Editing a nanobody against a YcgL domain protein

Our target is the YcgL domain-containing protein DIW64_02940, from Cellvibrionaceae.

Target sequence: MKIICEIYRSPKEEGMYLYVKKEEGLSKVPQELLNMFGRPQQAMVLLLTPGKKLAHASVEKVAESLEEKGFYLQLPPRNERDPEAERLRALNSKLSGN

Starting nanobody, numbered sequentially along the chain: QVQLQESGGGLVQTGGSLRLSCKASGRTSGIKLEAWSRQAPGKQREFVASILPEDGRAYYSGSVKGRFTVSRDNAKETVYLQMNDLKPEDSAVYYCAAADDPLYLNQLSRFEYWGRGTQVTVSS

The two are predicted to dock like this:
């Protein structure tokens, strides 16, 4: 598995990143999630390869989510003082089915 | 060690085309990612395009997408940058770069080997 992955940064929340396949872009990201995430700002482009390590994510979990849903949302640590981030965390959990 | 040599720079009018070449030599079998960057006077070096030698997939910065094409001749170990519809803002020193790790396609800090650069000047 060698997936070219685009990563977007949220303008609303530090530490929040949205991963998508390059060929699909944002097309499979639910609009409700995009509304909460904010206008995506491209941060980096990765080649996901088995066995590689990402600083704050599992390559395997990211790749699985990209294949199943077409996106992966990386969230910062839980912060009860940031209700917008926690609402997005709840939405993301509901969309993942886990 | 890996040595990179750029060529093909020069003076061209707005709307014109140039093709840059980057010849790699030395211990090149470990190269898994190659890229072009550029630096204009008074600006930071910026990513232009990258290519995976293994399968030829490429990625472009937004400022050059649709106008520039990166390609590689694996037998010659040479990367090309075809630059079309050139604009004055494309004027810069263009640098070839290479990396052993292809994880980050557009992060210049991850490239280990760099050429000396070739000047591209686009006149109005």
């Amino acid at each position: 598995m060698k997936i070219i992955c685009e990563i977007y940064r949220s303008p609303k929340e530090e530490g929040m990143y949205l991963y998508v396949k390059k060929e699909e872009g944002l097309s499979k990201v639910p609009q409700e999630l995009l509304n909460m995430f904010g206008r995506p700002q491209q941060a980096m482009v990765l080649l996901l390869t088995p066995g590689k390590k990402l600083a704050h994510a599992s390559v395997e979990k990211v790749a699985e989510s990209l294949e199943e849903k077409g996106f992966y949302l990386q969230l910062p640590p839980r912060n009860e003082r940031d209700p917008e981030a926690e609402r997005l965390r709840a939405l993301n959990s509901k969309l993942s089915g886990n | 060690q890996v040595q990179l040599q750029e060529s093909g720079g020069g003076l061209v009018q707005t709307g014109g085309s140039l093709r840059l070449s980057c010849k790699a030599s030395g211990r090149t079998s470990g190269i898994k990612l190659e890229a072009w960057s550029r630096q204009a006077p008074g600006k930071q070096r910026e990513f232009v395009a990258s290519i995976l030698p293994e399968d030829g997939r490429a990625y472009y910065s937004g400022s050059v997408k649709g106008r520039f094409t990166v390609s590689r001749d694996n037998a010659k170990e040479t990367v090309y940058l075809q630059m079309n519809d050139l604009k004055p803002e494309d004027s810069a020193v263009y640098y070839c770069a290479a990396a052993d790790d292809p994880l980050y396609l557009n992060q210049l800090s991850r490239f280990e080997y760099w050429g000396r650069g070739t000047q591209v000047t686009v006149s109005s």

Every structure and every effect on binding here is computed, with nothing measured at the bench.

We begin in the binder's CDR3, with asparagine 106 to aspartate. This variant is a better predicted binder. Asn106 lies against the target's Val45 and hydrogen bonds to its backbone. Aspartate, nearly the same shape, keeps both contacts and adds the target's Met44, while the binder's Arg57 settles against the target's Lys2. A slightly closer fit may explain the gain, and this becomes our working design.

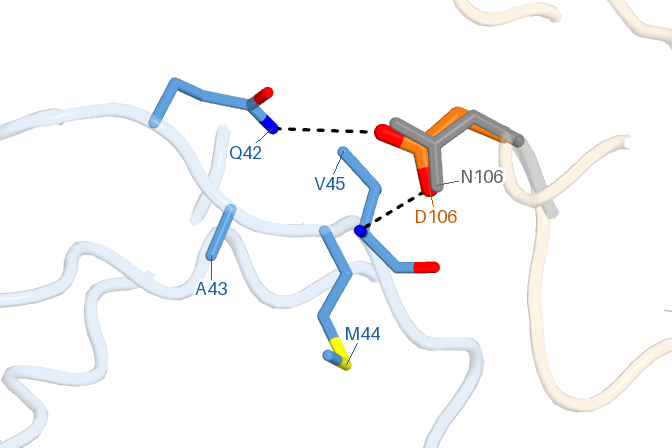
Asparagine 106 to aspartate beside target residues Gln42 to Val45, with the old side chain gray, the new one orange and the target blue. The close-ups each come from a single predicted structure, whose polar contacts are dashed; a bond that most other predictions lack is treated as absent in the text.

Now take arginine 57 to lysine in CDR2, together with aspartate 106 to glutamate. Predicted binding is far worse. Arg57 touches the target's Lys2 and Ile4 and hydrogen bonds to the Lys2 backbone, while Asp106 fits against Met44 and Val45. Both charges are preserved, yet the model cannot place the variant reliably. Side-chain shape probably matters, though we cannot say at which position.

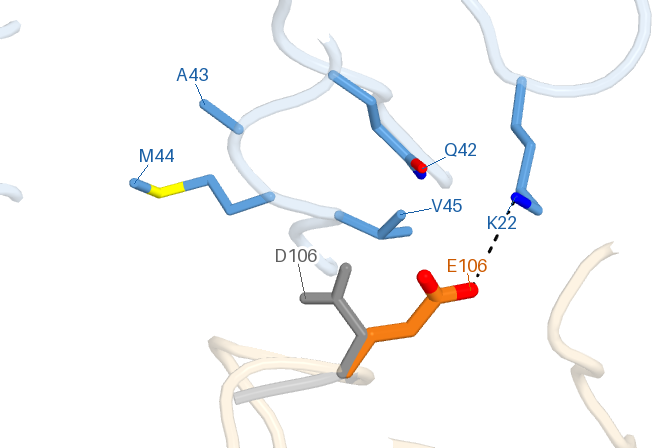
Aspartate 106 to glutamate, with the target's Lys22 and Gln42 to Val45.

With alanine 58 to proline, in CDR2, the nanobody is predicted to bind worse. Ala58 only grazes the target's Lys22, and proline makes no lasting contact. Next door, the binder's Arg57 loses its hold on the target's Lys2, so proline's rigid ring may be bending the loop.

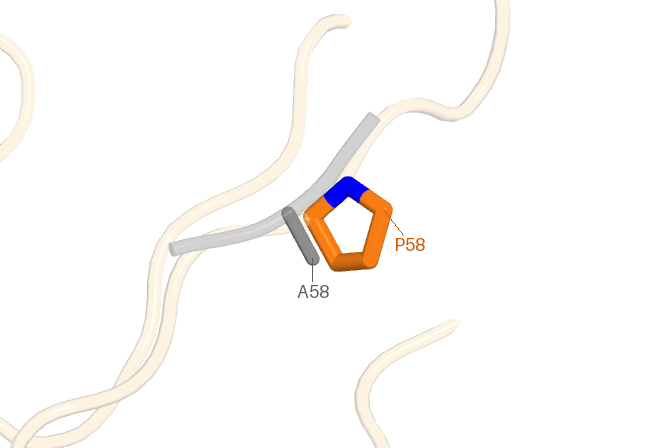
Alanine 58 to proline, with no target residue near enough to draw.

Next we pair tyrosine 59 to glutamate in CDR2 with tyrosine 104 to aspartate in CDR3. The result is a poorer predicted binder. In the working design, Tyr59 rests on the target's Lys22 and Val45, and Tyr104 on its Met44 and Leu46. The variant docks differently: Glu59 forms a salt bridge with the target's Lys53, and Asp104 keeps its old neighbors and bridges to Lys52. The new charge pairs apparently do not repay the loss of two rings.

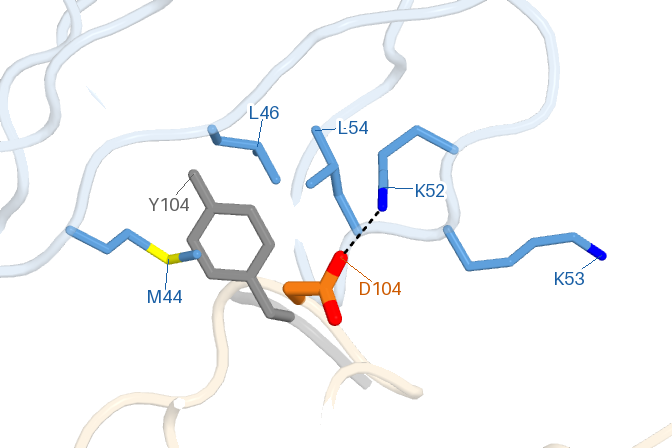
Tyrosine 104 to aspartate, the old binder laid onto the new pose, with the target's Met44, Leu46 and Lys52 to Leu54.

Glutamate 54 to lysine in CDR2, with proline 102 to isoleucine in CDR3, makes binding far less likely, by the model. Glu54 forms a salt bridge with the target's Lys2, and Pro102 touches its Leu47. No dependable complex emerges for the variant. Facing one lysine with another is a plausible cause, but the isoleucine could contribute too.

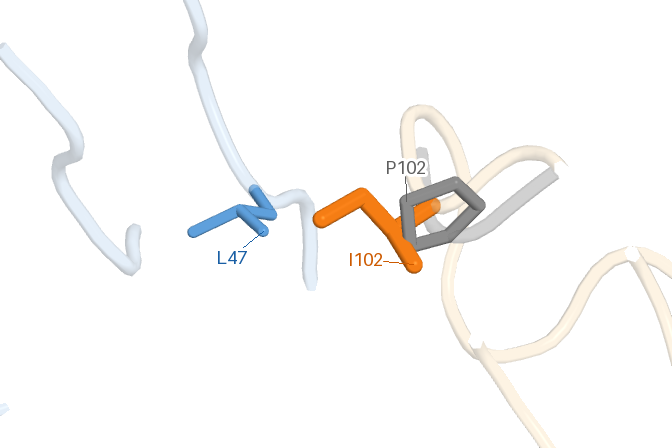
Proline 102 to isoleucine beside the target's Leu47.

What about leucine 52 to tyrosine, in CDR2? It is predicted to bind much more weakly. Leu52 makes a hydrophobic contact with the target's Leu47, and with tyrosine there the model finds no convincing placement. The longer ring and its hydroxyl may simply not fit.

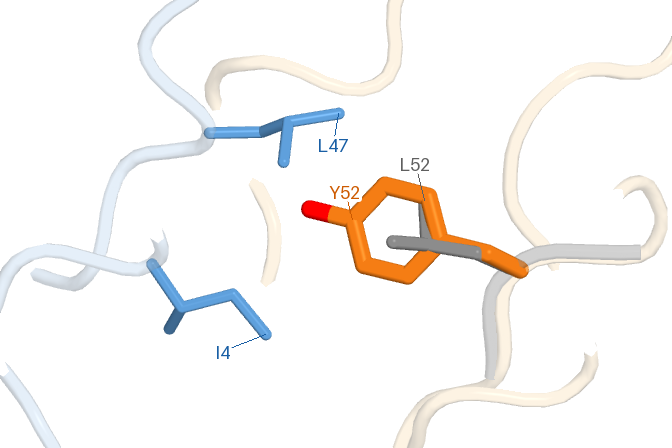
Leucine 52 to tyrosine, laid onto the earlier design's pose, with the target's Ile4 and Leu47.

Back in CDR3, leucine 105 to aspartate gives a far poorer predicted binder. Leu105 nestles against the target's Ile4 and Val45, and its backbone hydrogen bonds to that of Val45. The variant has no trustworthy docking, probably because burying a charge among these greasy strand residues is costly.

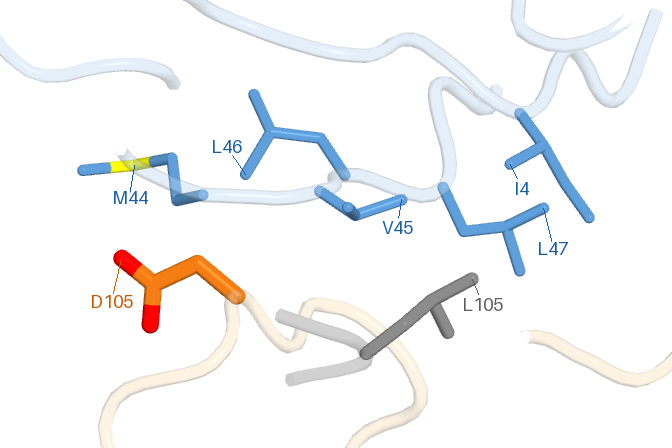
Leucine 105 to aspartate, laid onto the earlier design's pose, with the target's Ile4 and Met44 to Leu47.

In the same loop, we combine aspartate 101 to proline and leucine 103 to glutamine. The model rates this pair far less likely to bind. Asp101 makes a salt bridge with the target's Lys52, while Leu103 touches its Leu46 and pairs backbones with Leu47. The variant sits differently, with Pro101 just brushing the target's Arg9, Tyr17 and His56, and Gln103 pairing backbones with Ala55. Losing either the charge or the hydrophobic side chain could have dislodged the loop.

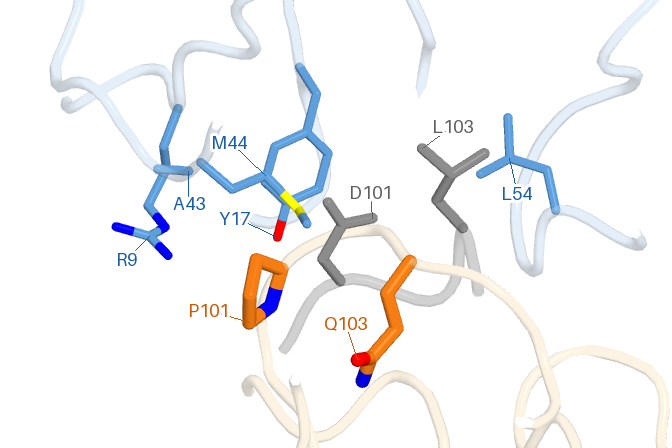
Leucine 103 to glutamine and aspartate 101 to proline, the old binder laid onto the new pose, with the target's Arg9, Tyr17, Ala43, Met44 and Leu54.

Consider tyrosine 59 to phenylalanine with tyrosine 104 to tryptophan. This variant is predicted to bind far worse. Phe59 keeps the target's Lys22 but loses Val45, and the binder's Arg57 no longer leans on the target's Lys2. Trp104 holds on to the target's Met44 and Leu46 and adds Ile7. These modest shifts do not readily explain so large a drop.

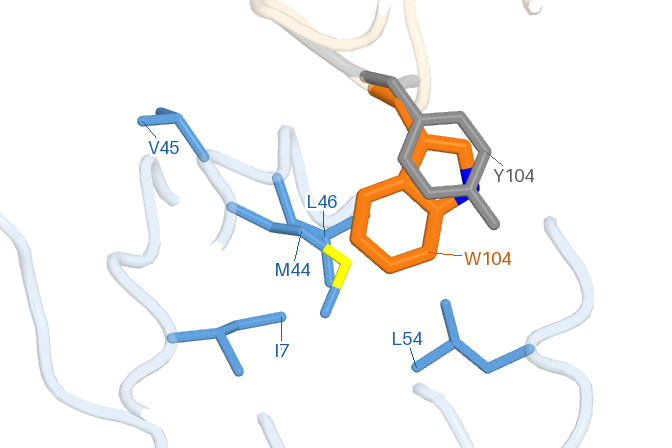
Tyrosine 104 to tryptophan, with the target's Ile7, Met44 to Leu46 and Leu54.

Tyrosine 59 to tryptophan, on its own, is a poorer predicted binder. Tryptophan touches the target's Lys22 and Val45 just as tyrosine does, but the binder's Arg57 stops resting on the target's Lys2. The bulkier ring may nudge CDR2, although the contacts say little.

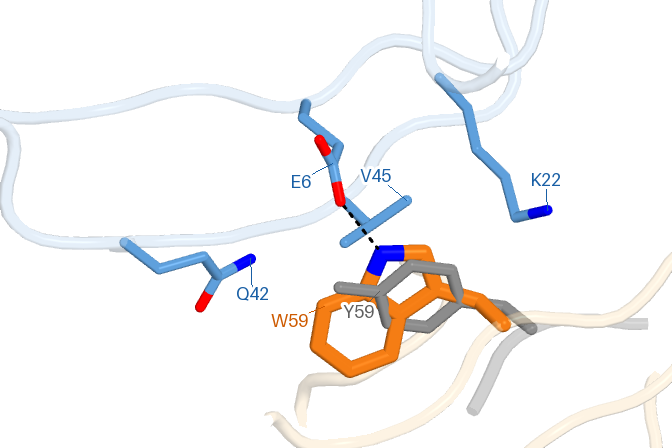
Tyrosine 59 to tryptophan among the target's Glu6, Lys22, Gln42 and Val45.

Glutamine 107 to glutamate, in CDR3, weakens predicted binding greatly. Gln107 lies on the target's Met44 and hydrogen bonds to the backbone of Ala43, whereas the variant cannot be placed with confidence. Glutamine's amide can donate a hydrogen bond to a backbone carbonyl and glutamate cannot, which may be the difference.

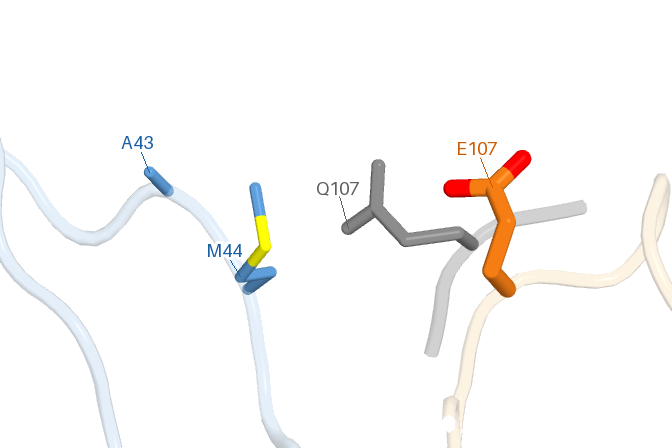
Glutamine 107 to glutamate next to the target's Ala43 and Met44.

Then we have alanine 58 to valine with aspartate 106 to glycine. By the model, binding is much less likely. Valine adds a branch where alanine scarcely reaches the target's Lys22, and glycine removes the side chain that meets its Met44 and Val45. No reliable complex forms, and either edit could be responsible.

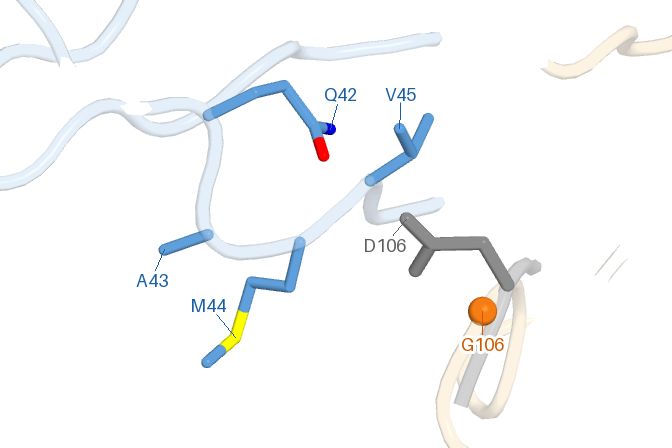
Aspartate 106 to glycine, laid onto the earlier design's pose, with the target's Gln42 to Val45.

Aspartate 106 to histidine, alone, is a far poorer predicted binder. Aspartate's fit against the target's Met44 and Val45 gives way to an uncertain docking. Given the asparagine, glutamate and glycine variants, I would infer that this spot prefers a short polar side chain.

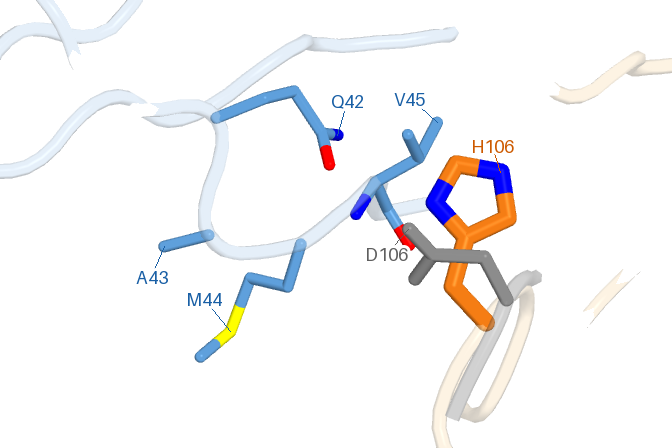
Aspartate 106 to histidine, laid onto the earlier design's pose, with the target's Gln42 to Val45.

With tyrosine 59 to leucine and tyrosine 104 to glutamate, the nanobody is predicted to bind much more weakly. The rings that cover the target's Lys22, Val45, Met44 and Leu46 are gone, and the model settles on no clear arrangement. Position 104 only ever changes alongside 59, so its own share stays unknown.

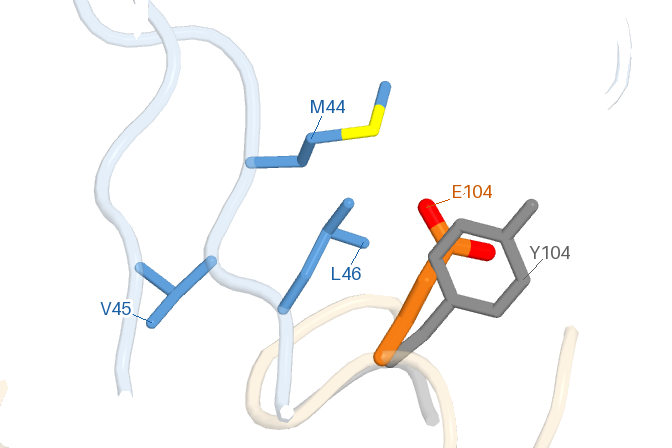
Tyrosine 104 to glutamate, laid onto the earlier design's pose, with the target's Met44 to Leu46.

Now try proline 102 to aspartate. This variant is predicted to bind more tightly. Like proline, aspartate touches the target's Leu47, but it also forms a salt bridge with the loop residue Lys52. Elsewhere in the binder, Leu103 gains contact with that lysine and Asp55 bridges to the target's Lys2, though Arg57 loses its hydrogen bond to the Lys2 backbone. The added charge pairing probably outweighs that loss, and Asp102 joins the working design.

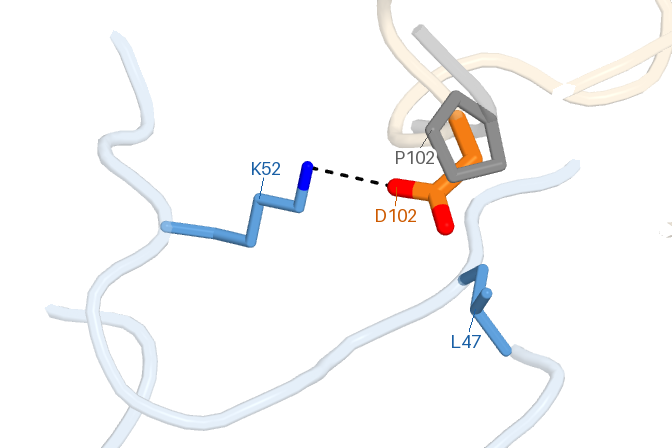
Proline 102 to aspartate, with the target's Leu47 and Lys52.

To that design we add arginine 57 to aspartate and leucine 103 to phenylalanine. Together they make a better predicted binder. Arg57 holds a positive charge close to the target's Lys2; aspartate makes a salt bridge instead, giving up the contact with Ile4. Phe103 keeps the target's Leu46, Lys52 and the backbone bond with Leu47, and trades contact with Leu54 for packing against Leu47. The binder's Ala58 gains a backbone hydrogen bond to the target's Lys22, and Tyr59 now touches and hydrogen bonds to its Glu6, while the binder's Glu54 loses its bridge to Lys2. Relieved repulsion and better packing are both plausible, and we keep both edits without separating them.

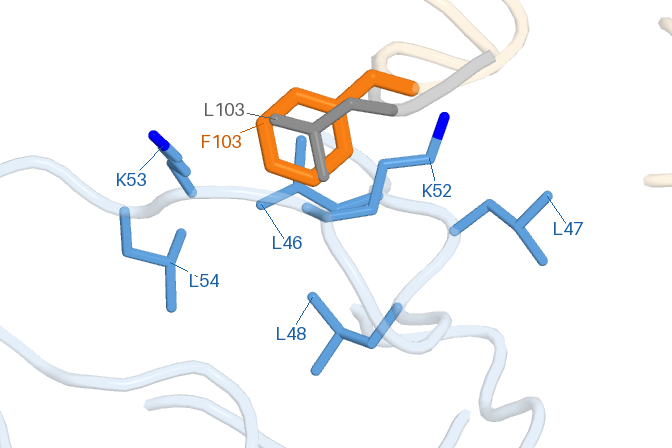
Leucine 103 to phenylalanine, with the target's Leu46 to Leu48 and Lys52 to Leu54.

That gives us the best design overall, carrying Asp57, Asp102, Phe103 and Asp106. It is predicted to bind far better than the starting nanobody, and its interface is modelled with confidence.

Final sequence: QVQLQESGGGLVQTGGSLRLSCKASGRTSGIKLEAWSRQAPGKQREFVASILPEDGDAYYSGSVKGRFTVSRDNAKETVYLQMNDLKPEDSAVYYCAAADDDFYLDQLSRFEYWGRGTQVTVSS

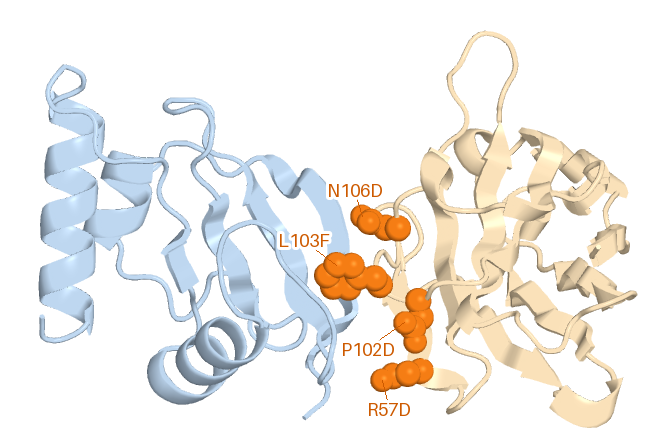
The final complex, target pale blue and binder pale orange, with side chains that differ from the start as orange spheres.

So what does this target want? The predictions favor a CDR3 laid along the target's strand from Ala43 to Leu47, with binder residues 103 and 105 pairing backbones with Leu47 and Val45. They favor hydrophobic cover for that surface from the binder's Leu52, Phe103, Tyr104 and Leu105, along with tyrosine at 59, a short aspartate at 106 and a neutral amide at 107. Around this core they favor acids facing the target's loop lysines: the binder's Asp55 and Asp57 for Lys2, and Asp101 and Asp102 for Lys52.

They disfavor acids at binder positions 105 and 107, bulkier rings at 52, 59 and 106, proline at 58, and probably positive charge near the target's Lys2. In these models, a new salt bridge helps when the packing along the strand stays in place.